The target is a DUF4287 domain-containing protein from Actinomycetes, or possibly one domain of it.

Target sequence: MGLNHSEETHKRLVEKVPECTGREMTEWFKLMNDGPSFSRFDDRVRWLSSEYALAHGHATAIVHEYDLVKAHRRMG

The binder is an antibody Fv with these starting sequences: VH: QVQLQESGPGLVKPSQTLSLTCSFSGFSLNEDVLGIGWIRQPSGKGLEWLAYISSSDDKAYNPSLKSRLTISKDTSKNQVSLKITSVTAADTAVYFCARSYFDILDYWGQGTLVTVSS VL: DIQMTQSTSSLSASVGDRVTITCRASQRVNGAVAWYQQKPGKAVKLLIYYADDLESGVPSRFSGSGSGTDYTLTISSLQQEDFATYFCQQDFNTPFTFGQGTKLEIK

Co-folded model of the target and the binder:
Amino acid sequence: MGLNHSEETHKRLVEKVPECTGREMTEWFKLMNDGPSFSRFDDRVRWLSSEYALAHGHATAIVHEYDLVKAHRRMG
Amino acid sequence: QVQLQESGPGLVKPSQTLSLTCSFSGFSLNEDVLGIGWIRQPSGKGLEWLAYISSSDDKAYNPSLKSRLTISKDTSKNQVSLKITSVTAADTAVYFCARSYFDILDYWGQGTLVTVSS
Amino acid sequence: DIQMTQSTSSLSASVGDRVTITCRASQRVNGAVAWYQQKPGKAVKLLIYYADDLESGVPSRFSGSGSGTDYTLTISSLQQEDFATYFCQQDFNTPFTFGQGTKLEIK
Repeated sequence: MGLNHSEETHKRLVEKVPECTGREMTEWFKLMNDGPSFSRFDDRVRWLSSEYALAHGHATAIVHEYDLVKAHRRMG
Repeated sequence: QVQLQESGPGLVKPSQTLSLTCSFSGFSLNEDVLGIGWIRQPSGKGLEWLAYISSSDDKAYNPSLKSRLTISKDTSKNQVSLKITSVTAADTAVYFCARSYFDILDYWGQGTLVTVSS
Repeated sequence: DIQMTQSTSSLSASVGDRVTITCRASQRVNGAVAWYQQKPGKAVKLLIYYADDLESGVPSRFSGSGSGTDYTLTISSLQQEDFATYFCQQDFNTPFTFGQGTKLEIK
């Protein structure tokens, strides 16, 4: 019941990342691949937000999507 | 359905520690993008953000109260607690907890009144 | 810290009016602004997130807009149930500060 609107919120936030940040998600993923190796989710969020002056929620969405893509590659 | 409920002591004497608990249901802190935030509102005044804790145990505090605040979670009980040390009358307020989802406070508790009085 | 300023503390209006409430950030917040509605005895309700996205279940007469430092909440045709206090909040970085609130009252 309430979890479906949370999926909508996630989708809309991810869709806003390119226009609000000036980079496509694939560009952000490349920057993360080439960037420092932090193991913790929150350390990677803080690195992105401070390095590129991103809103905390946009940085969170980028790291979250990055981890989903990497988890999918591992499975298959 | 997502629900949050605050519980607290109602009345606290000055200089004591105020302990608050947020109990929630309909979700758990099992995704990195989820968290719990604490907000307070003195009578007739605005909302003041106090602190958050994320599912991965990242924490942040309002710098104006930082030395007095401690936030913690018990994931297995679906509870988050906030402690405020050395309280004064300025800490009299309604205290809310809210679910954070990508930093958006999408569900709030009803609030619990705490009065600091000698 | 980022300050959020709602310069109008109260606003009187009639049912059917178009109402605009403004909020100014002390620095650019890249659209990381949310709007909340508070009524006595009710849980605080999220209306708008990230400047202009309408929360599920919120009536379409509510809308948000803005960029940079200036953000607005608009109610296109005020209803009786919309008399409440409205708060903006930035969620750009911590502390995630709120505006002072704007109380919308019956004229």

The target site is mostly helical and spans three stretches: H5 to K16, R40 to R46, and A53 to H64. Binder residues carry HC (heavy chain) or LC (light chain), and all others are the target's. Numbering is sequential along each chain, not by an antibody scheme. All structures and outcomes here come from computational predictions of the interface, not from measurements.

## Mutant 1

LC N30 hydrogen-bonds to the A53 backbone, and framework residue LC Y49 rests against T9 and R12. What do LC N30H and LC Y49E do together?

Predicted affinity is far lower, so the starting design remains the incumbent. No reliable bound arrangement emerges. Losing either the hydrogen bond or the aromatic packing could be responsible.

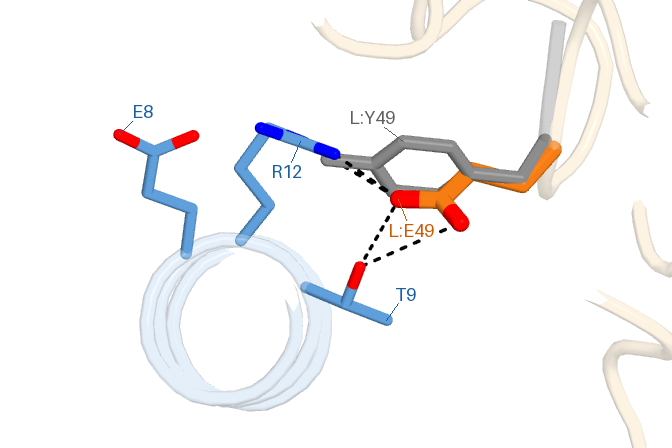
LC Y49E near E8, T9 and R12, with the old side chain gray, the new one orange and target residues blue. Throughout, dashed lines are the polar contacts of just the one model drawn; the text goes by what most predictions agree on, which may be fewer bonds.

## Mutant 2

HC I104, in CDR-H3, only grazes T9. Does HC I104D matter?

This substitution is predicted to weaken binding greatly, leaving the binder's placement uncertain. So faint a contact cannot explain that; perhaps the loop needs a nonpolar side chain here to hold its shape.

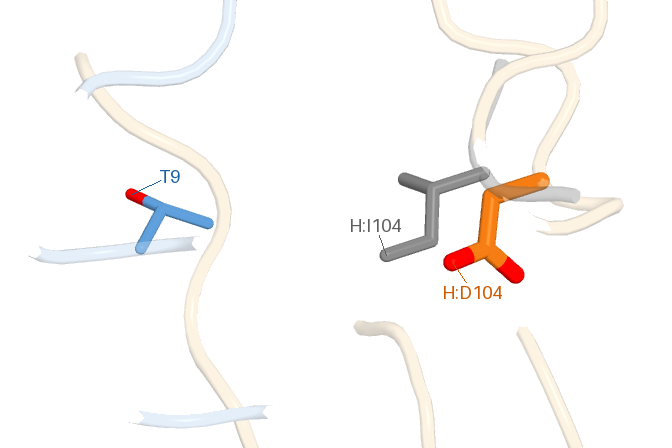
HC I104D beside T9.

## Mutant 3

LC F96, in CDR-L3, lies against H56. How does exchanging rings through LC F96H fare?

It is predicted to be very harmful. The histidine makes no lasting target contact, although LC Y50 gains packing and a hydrogen bond at G57. A smaller, more polar ring probably supports H56 less well.

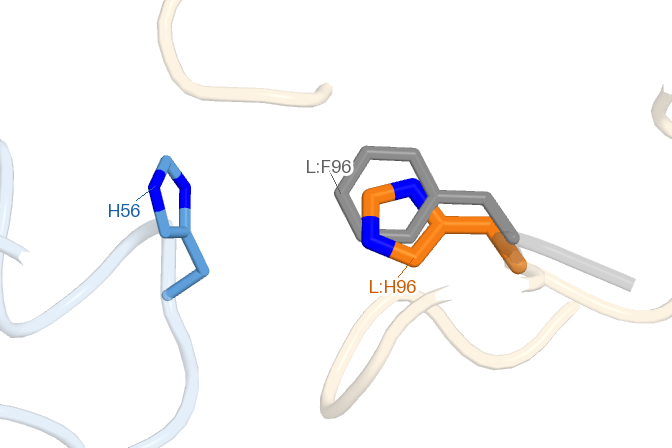
LC F96H beside H56.

## Mutant 4

HC V33, in CDR-H1, touches T60 and H64, while LC L54, in CDR-L2, brushes R12. What follows from HC V33I with LC L54W?

The pair is predicted to impair binding. The isoleucine keeps only H64, and the tryptophan meets R12 through packing and a backbone hydrogen bond. HC Y101 turns to H10 and L13, and both it and HC R99 lose their hydrogen bonds to S6. Those losses may outweigh the gains.

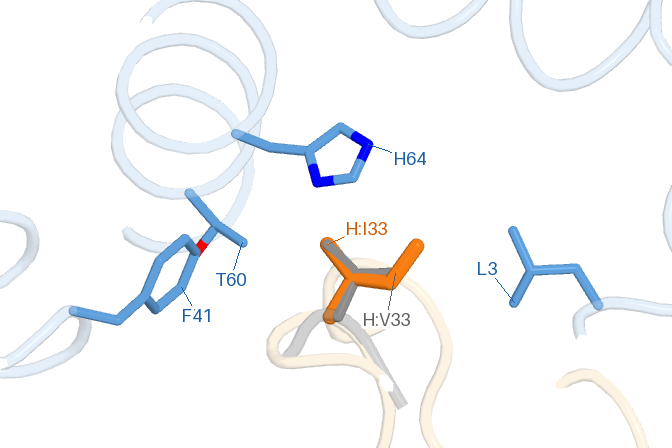
HC V33I among F41, T60 and H64.

## Mutant 5

HC D58, in CDR-H2, forms a salt bridge with R46 while sitting near the like-charged D42. HC Y107 leans on H5, and LC A32 scarcely reaches A55. What about HC D58Q, HC Y107S and LC A32M?

Predicted affinity drops sharply, and the complex cannot be placed with confidence. Removing the salt bridge, removing the ring or crowding by methionine could each contribute.

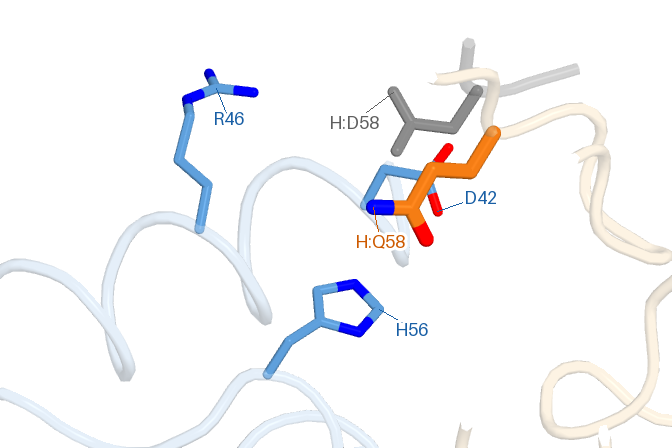
HC D58Q with D42, R46 and H56.

## Mutant 6

HC F102, in CDR-H3, nestles among H10, L13, T60, A61 and H64. How does this pocket take HC F102H?

The substitution is predicted to improve binding, and this mutant becomes the incumbent. Histidine keeps the same neighbours and adds hydrogen bonds to H10 and T60. The pocket is partly polar, so it likely suits a ring that can both fill space and hydrogen-bond.

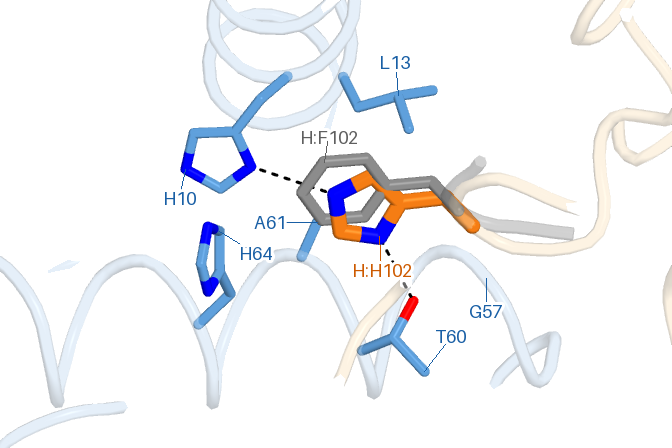
HC F102H among H10, L13, T60, A61 and H64.

## Mutant 7

In CDR-H2, HC S54 lightly touches D42, while HC S56 hydrogen-bonds to D42 and, through its backbone, to R40. What happens with HC S54Y and HC S56R?

Together they are predicted to weaken binding markedly. The tyrosine reaches H56, but the arginine keeps only the backbone bond to R40, forming no salt bridge with D42. HC D103 loses its bond to G57 and LC F96 leaves H56, suggesting that the added bulk disturbs neighbouring loops.

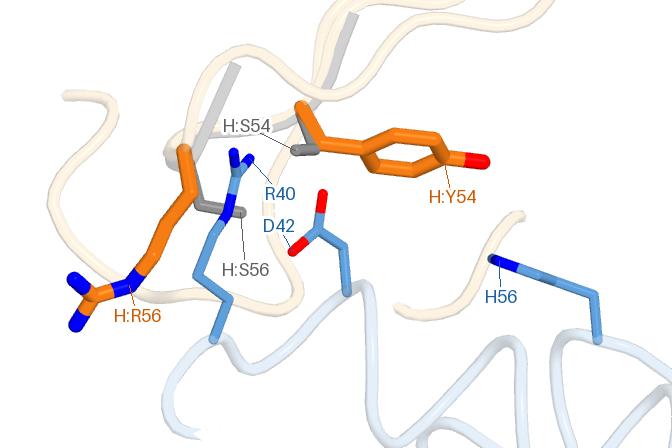
HC S56R and HC S54Y with R40, D42 and H56.

## Mutant 8

HC D103, in CDR-H3, hydrogen-bonds to H56 and the G57 backbone; both it and LC F96 press against H56. What is the effect of HC D103G plus LC F96Y?

Predicted affinity is much lower, with no dependable bound structure. Both substitutions alter the surroundings of H56, which may tolerate little change.

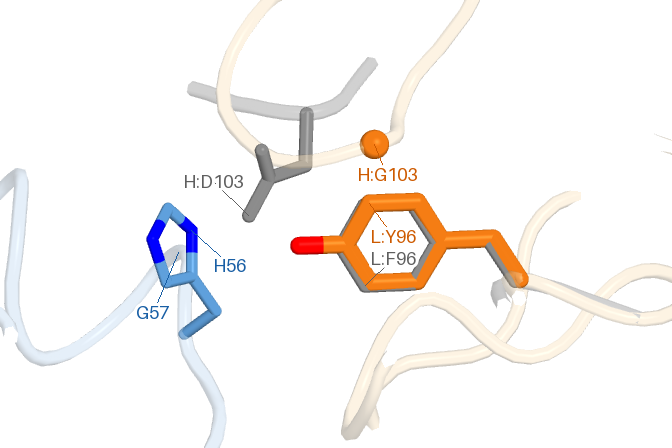
HC D103G and LC F96Y near H56 and G57, with the mutant overlaid on the incumbent's pose.

## Mutant 9

HC H102 fills the pocket by H10 and T60, HC I104 skims T9 and L13, and LC S56 just reaches H5. How do HC H102T, HC I104H and LC S56Y fare?

They are predicted to impair binding severely, and the new contacts are uncertain. Threonine may underfill the pocket, though HC 104 also turns polar again, so the cause is unresolved.

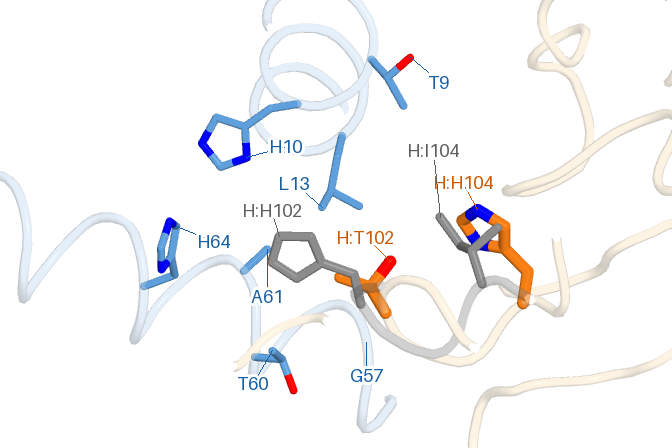
HC H102T and HC I104H with T9, H10, L13, T60 and H64.

## Mutant 10

HC S56 still bonds to R40 and D42. What does HC S56Y do alone?

It is predicted to be harmful. Tyrosine gives up both hydrogen bonds and settles against F41, which HC D32 no longer touches. The new packing seems poor compensation for those polar contacts.

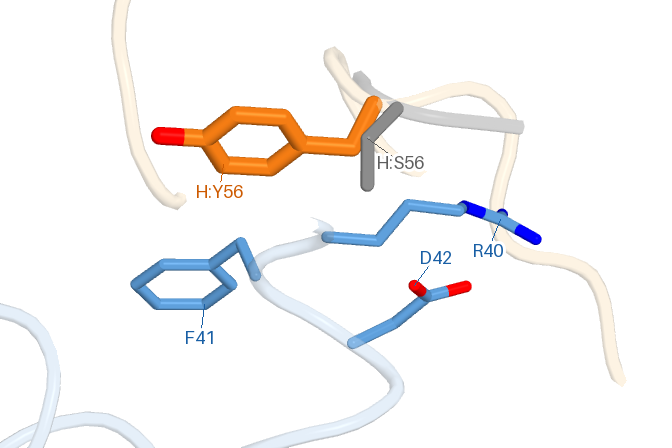
HC S56Y beside R40, F41 and D42.

## Mutant 11

HC D32, in CDR-H1, touches F41 and lies near the like-charged D67, while HC D103 holds H56 and G57. What comes of HC D32P with HC D103N?

Predicted affinity is lower. Proline retains F41 and asparagine retains H56, but the bond to G57 disappears, as does LC F96's contact with H56. A neutral amide may accept the backbone hydrogen bond less well than a carboxylate, although neither substitution is isolated here.

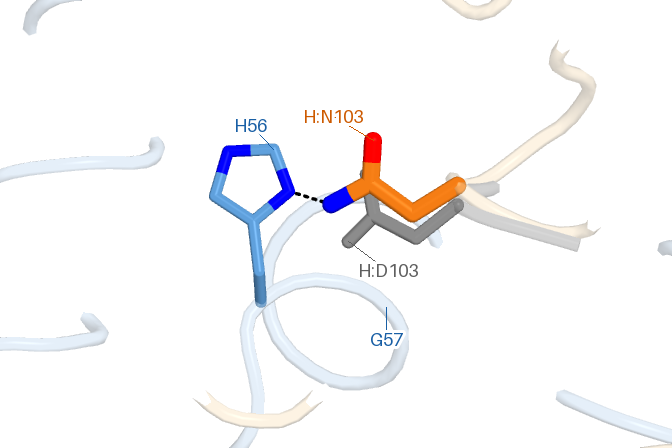
HC D103N beside H56 and G57.

## Mutant 12

HC Y101, in CDR-H3, bonds to the S6 backbone and lies along S6, T9 and H10. HC S56 bonds to R40 and D42. What if both turn acidic, through HC S56E and HC Y101D?

This mutant is predicted to strengthen binding and becomes the incumbent. Glutamate keeps the R40 bond, stretches along R40 to D42, and hydrogen-bonds to the F41 and D42 backbones, plausibly offsetting repulsion from D42. Aspartate bonds to S6. Elsewhere, HC S54 gains a bond to D42 and HC D106 meets H5, while HC H102 loses its bond to T60. Neither substitution can be credited alone.

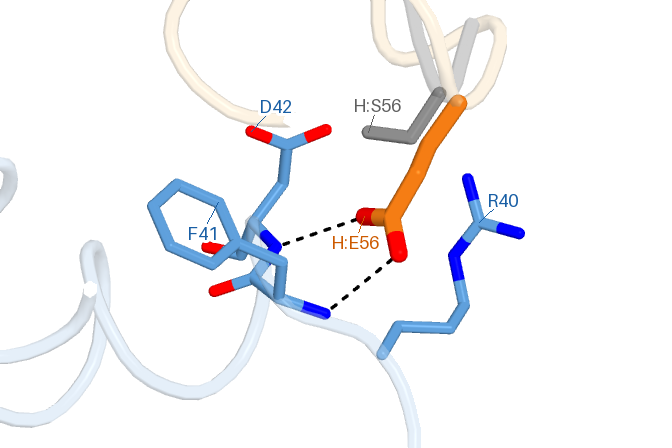
HC S56E beside R40, F41 and D42.

## Mutant 13

HC D103 still bonds to H56 and G57. How does HC D103G fare by itself?

It is predicted to weaken binding. Glycine hardly reaches H56 and makes neither hydrogen bond, the likely cost. The steeper fall in mutant 8 suggests that LC F96Y adds harm, though the backgrounds differ.

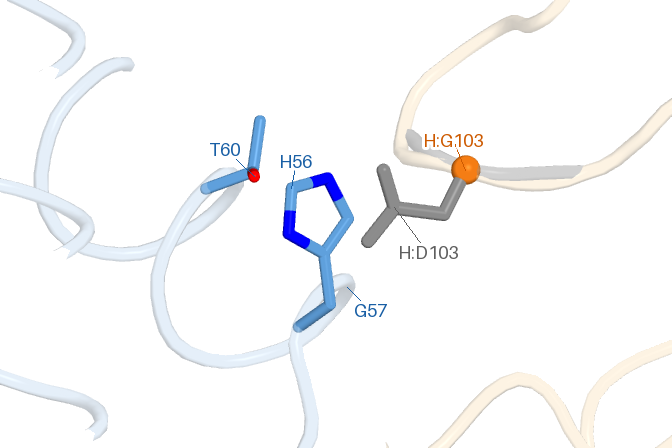
HC D103G with H56, G57 and T60.

## Mutant 14

HC D32 sits against F41 near D67. LC D53, in CDR-L2, touches R12 and forms a salt bridge with K16, while LC D91, in CDR-L3, grazes A55 to G57. What results from HC D32P, LC D53L and LC D91S?

Predicted affinity is higher, and all three pass into the incumbent. Proline contacts F41 and H64, removing a charge near D67. Leucine gives up the salt bridge but lies against R12 and K16, probably along their nonpolar stems, while LC D52 still pairs with K16. Serine's contacts remain faint. Shedding surplus negative charge may help, but the individual contributions are unknown.

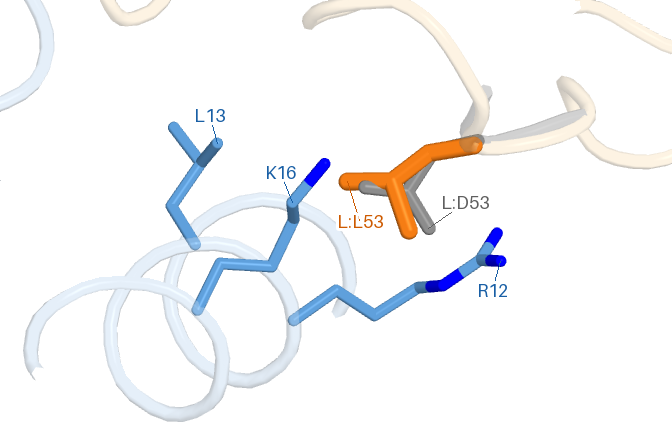
LC D53L with R12, L13 and K16.

## Mutant 15

HC S55, in CDR-H2, has no persistent contact with the target. Does HC S55A change anything?

It is predicted to be harmless but no real help, so the incumbent stays. Alanine likewise finds no steady partner, suggesting that the hydroxyl is dispensable.

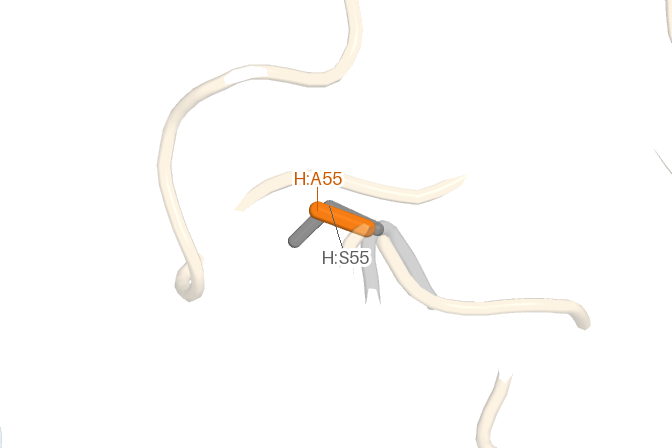
HC S55A, with no target residue near enough to draw.

## What the predictions favor

The best design is mutant 14, with far higher predicted affinity than the start and a confidently modelled interface. It carries HC D32P, HC S56E, HC Y101D, HC F102H, LC D53L and LC D91S.

Final sequences: VH: QVQLQESGPGLVKPSQTLSLTCSFSGFSLNEPVLGIGWIRQPSGKGLEWLAYISSEDDKAYNPSLKSRLTISKDTSKNQVSLKITSVTAADTAVYFCARSDHDILDYWGQGTLVTVSS VL: DIQMTQSTSSLSASVGDRVTITCRASQRVNGAVAWYQQKPGKAVKLLIYYADLLESGVPSRFSGSGSGTDYTLTISSLQQEDFATYFCQQSFNTPFTFGQGTKLEIK

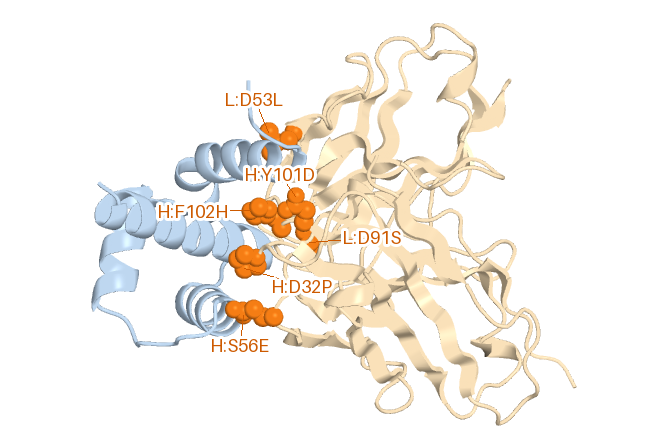
The final complex, with the target pale blue, the binder pale orange and side chains that differ from the start as orange spheres.

The clearest predicted preferences come from single substitutions. They favor a hydrogen-bonding ring at HC 102 for the H10 pocket, aspartate at HC 103 for H56 and G57, and nonpolar side chains at HC 104 and LC 96, even though these last two make little direct contact in the final model.

Combined substitutions give less certain guidance. They favor glutamate at HC 56 against the F41 and D42 backbones, aspartate at HC 101 by S6, proline at HC 32 by F41, and leucine at LC 53 along R12 and K16. They also suggest keeping the HC D58 salt bridge and the LC Y49 ring.

The predictions disfavor tyrosine and probably arginine at HC 56, an acid at HC 104, and changes that loosen the hold on H56 and G57.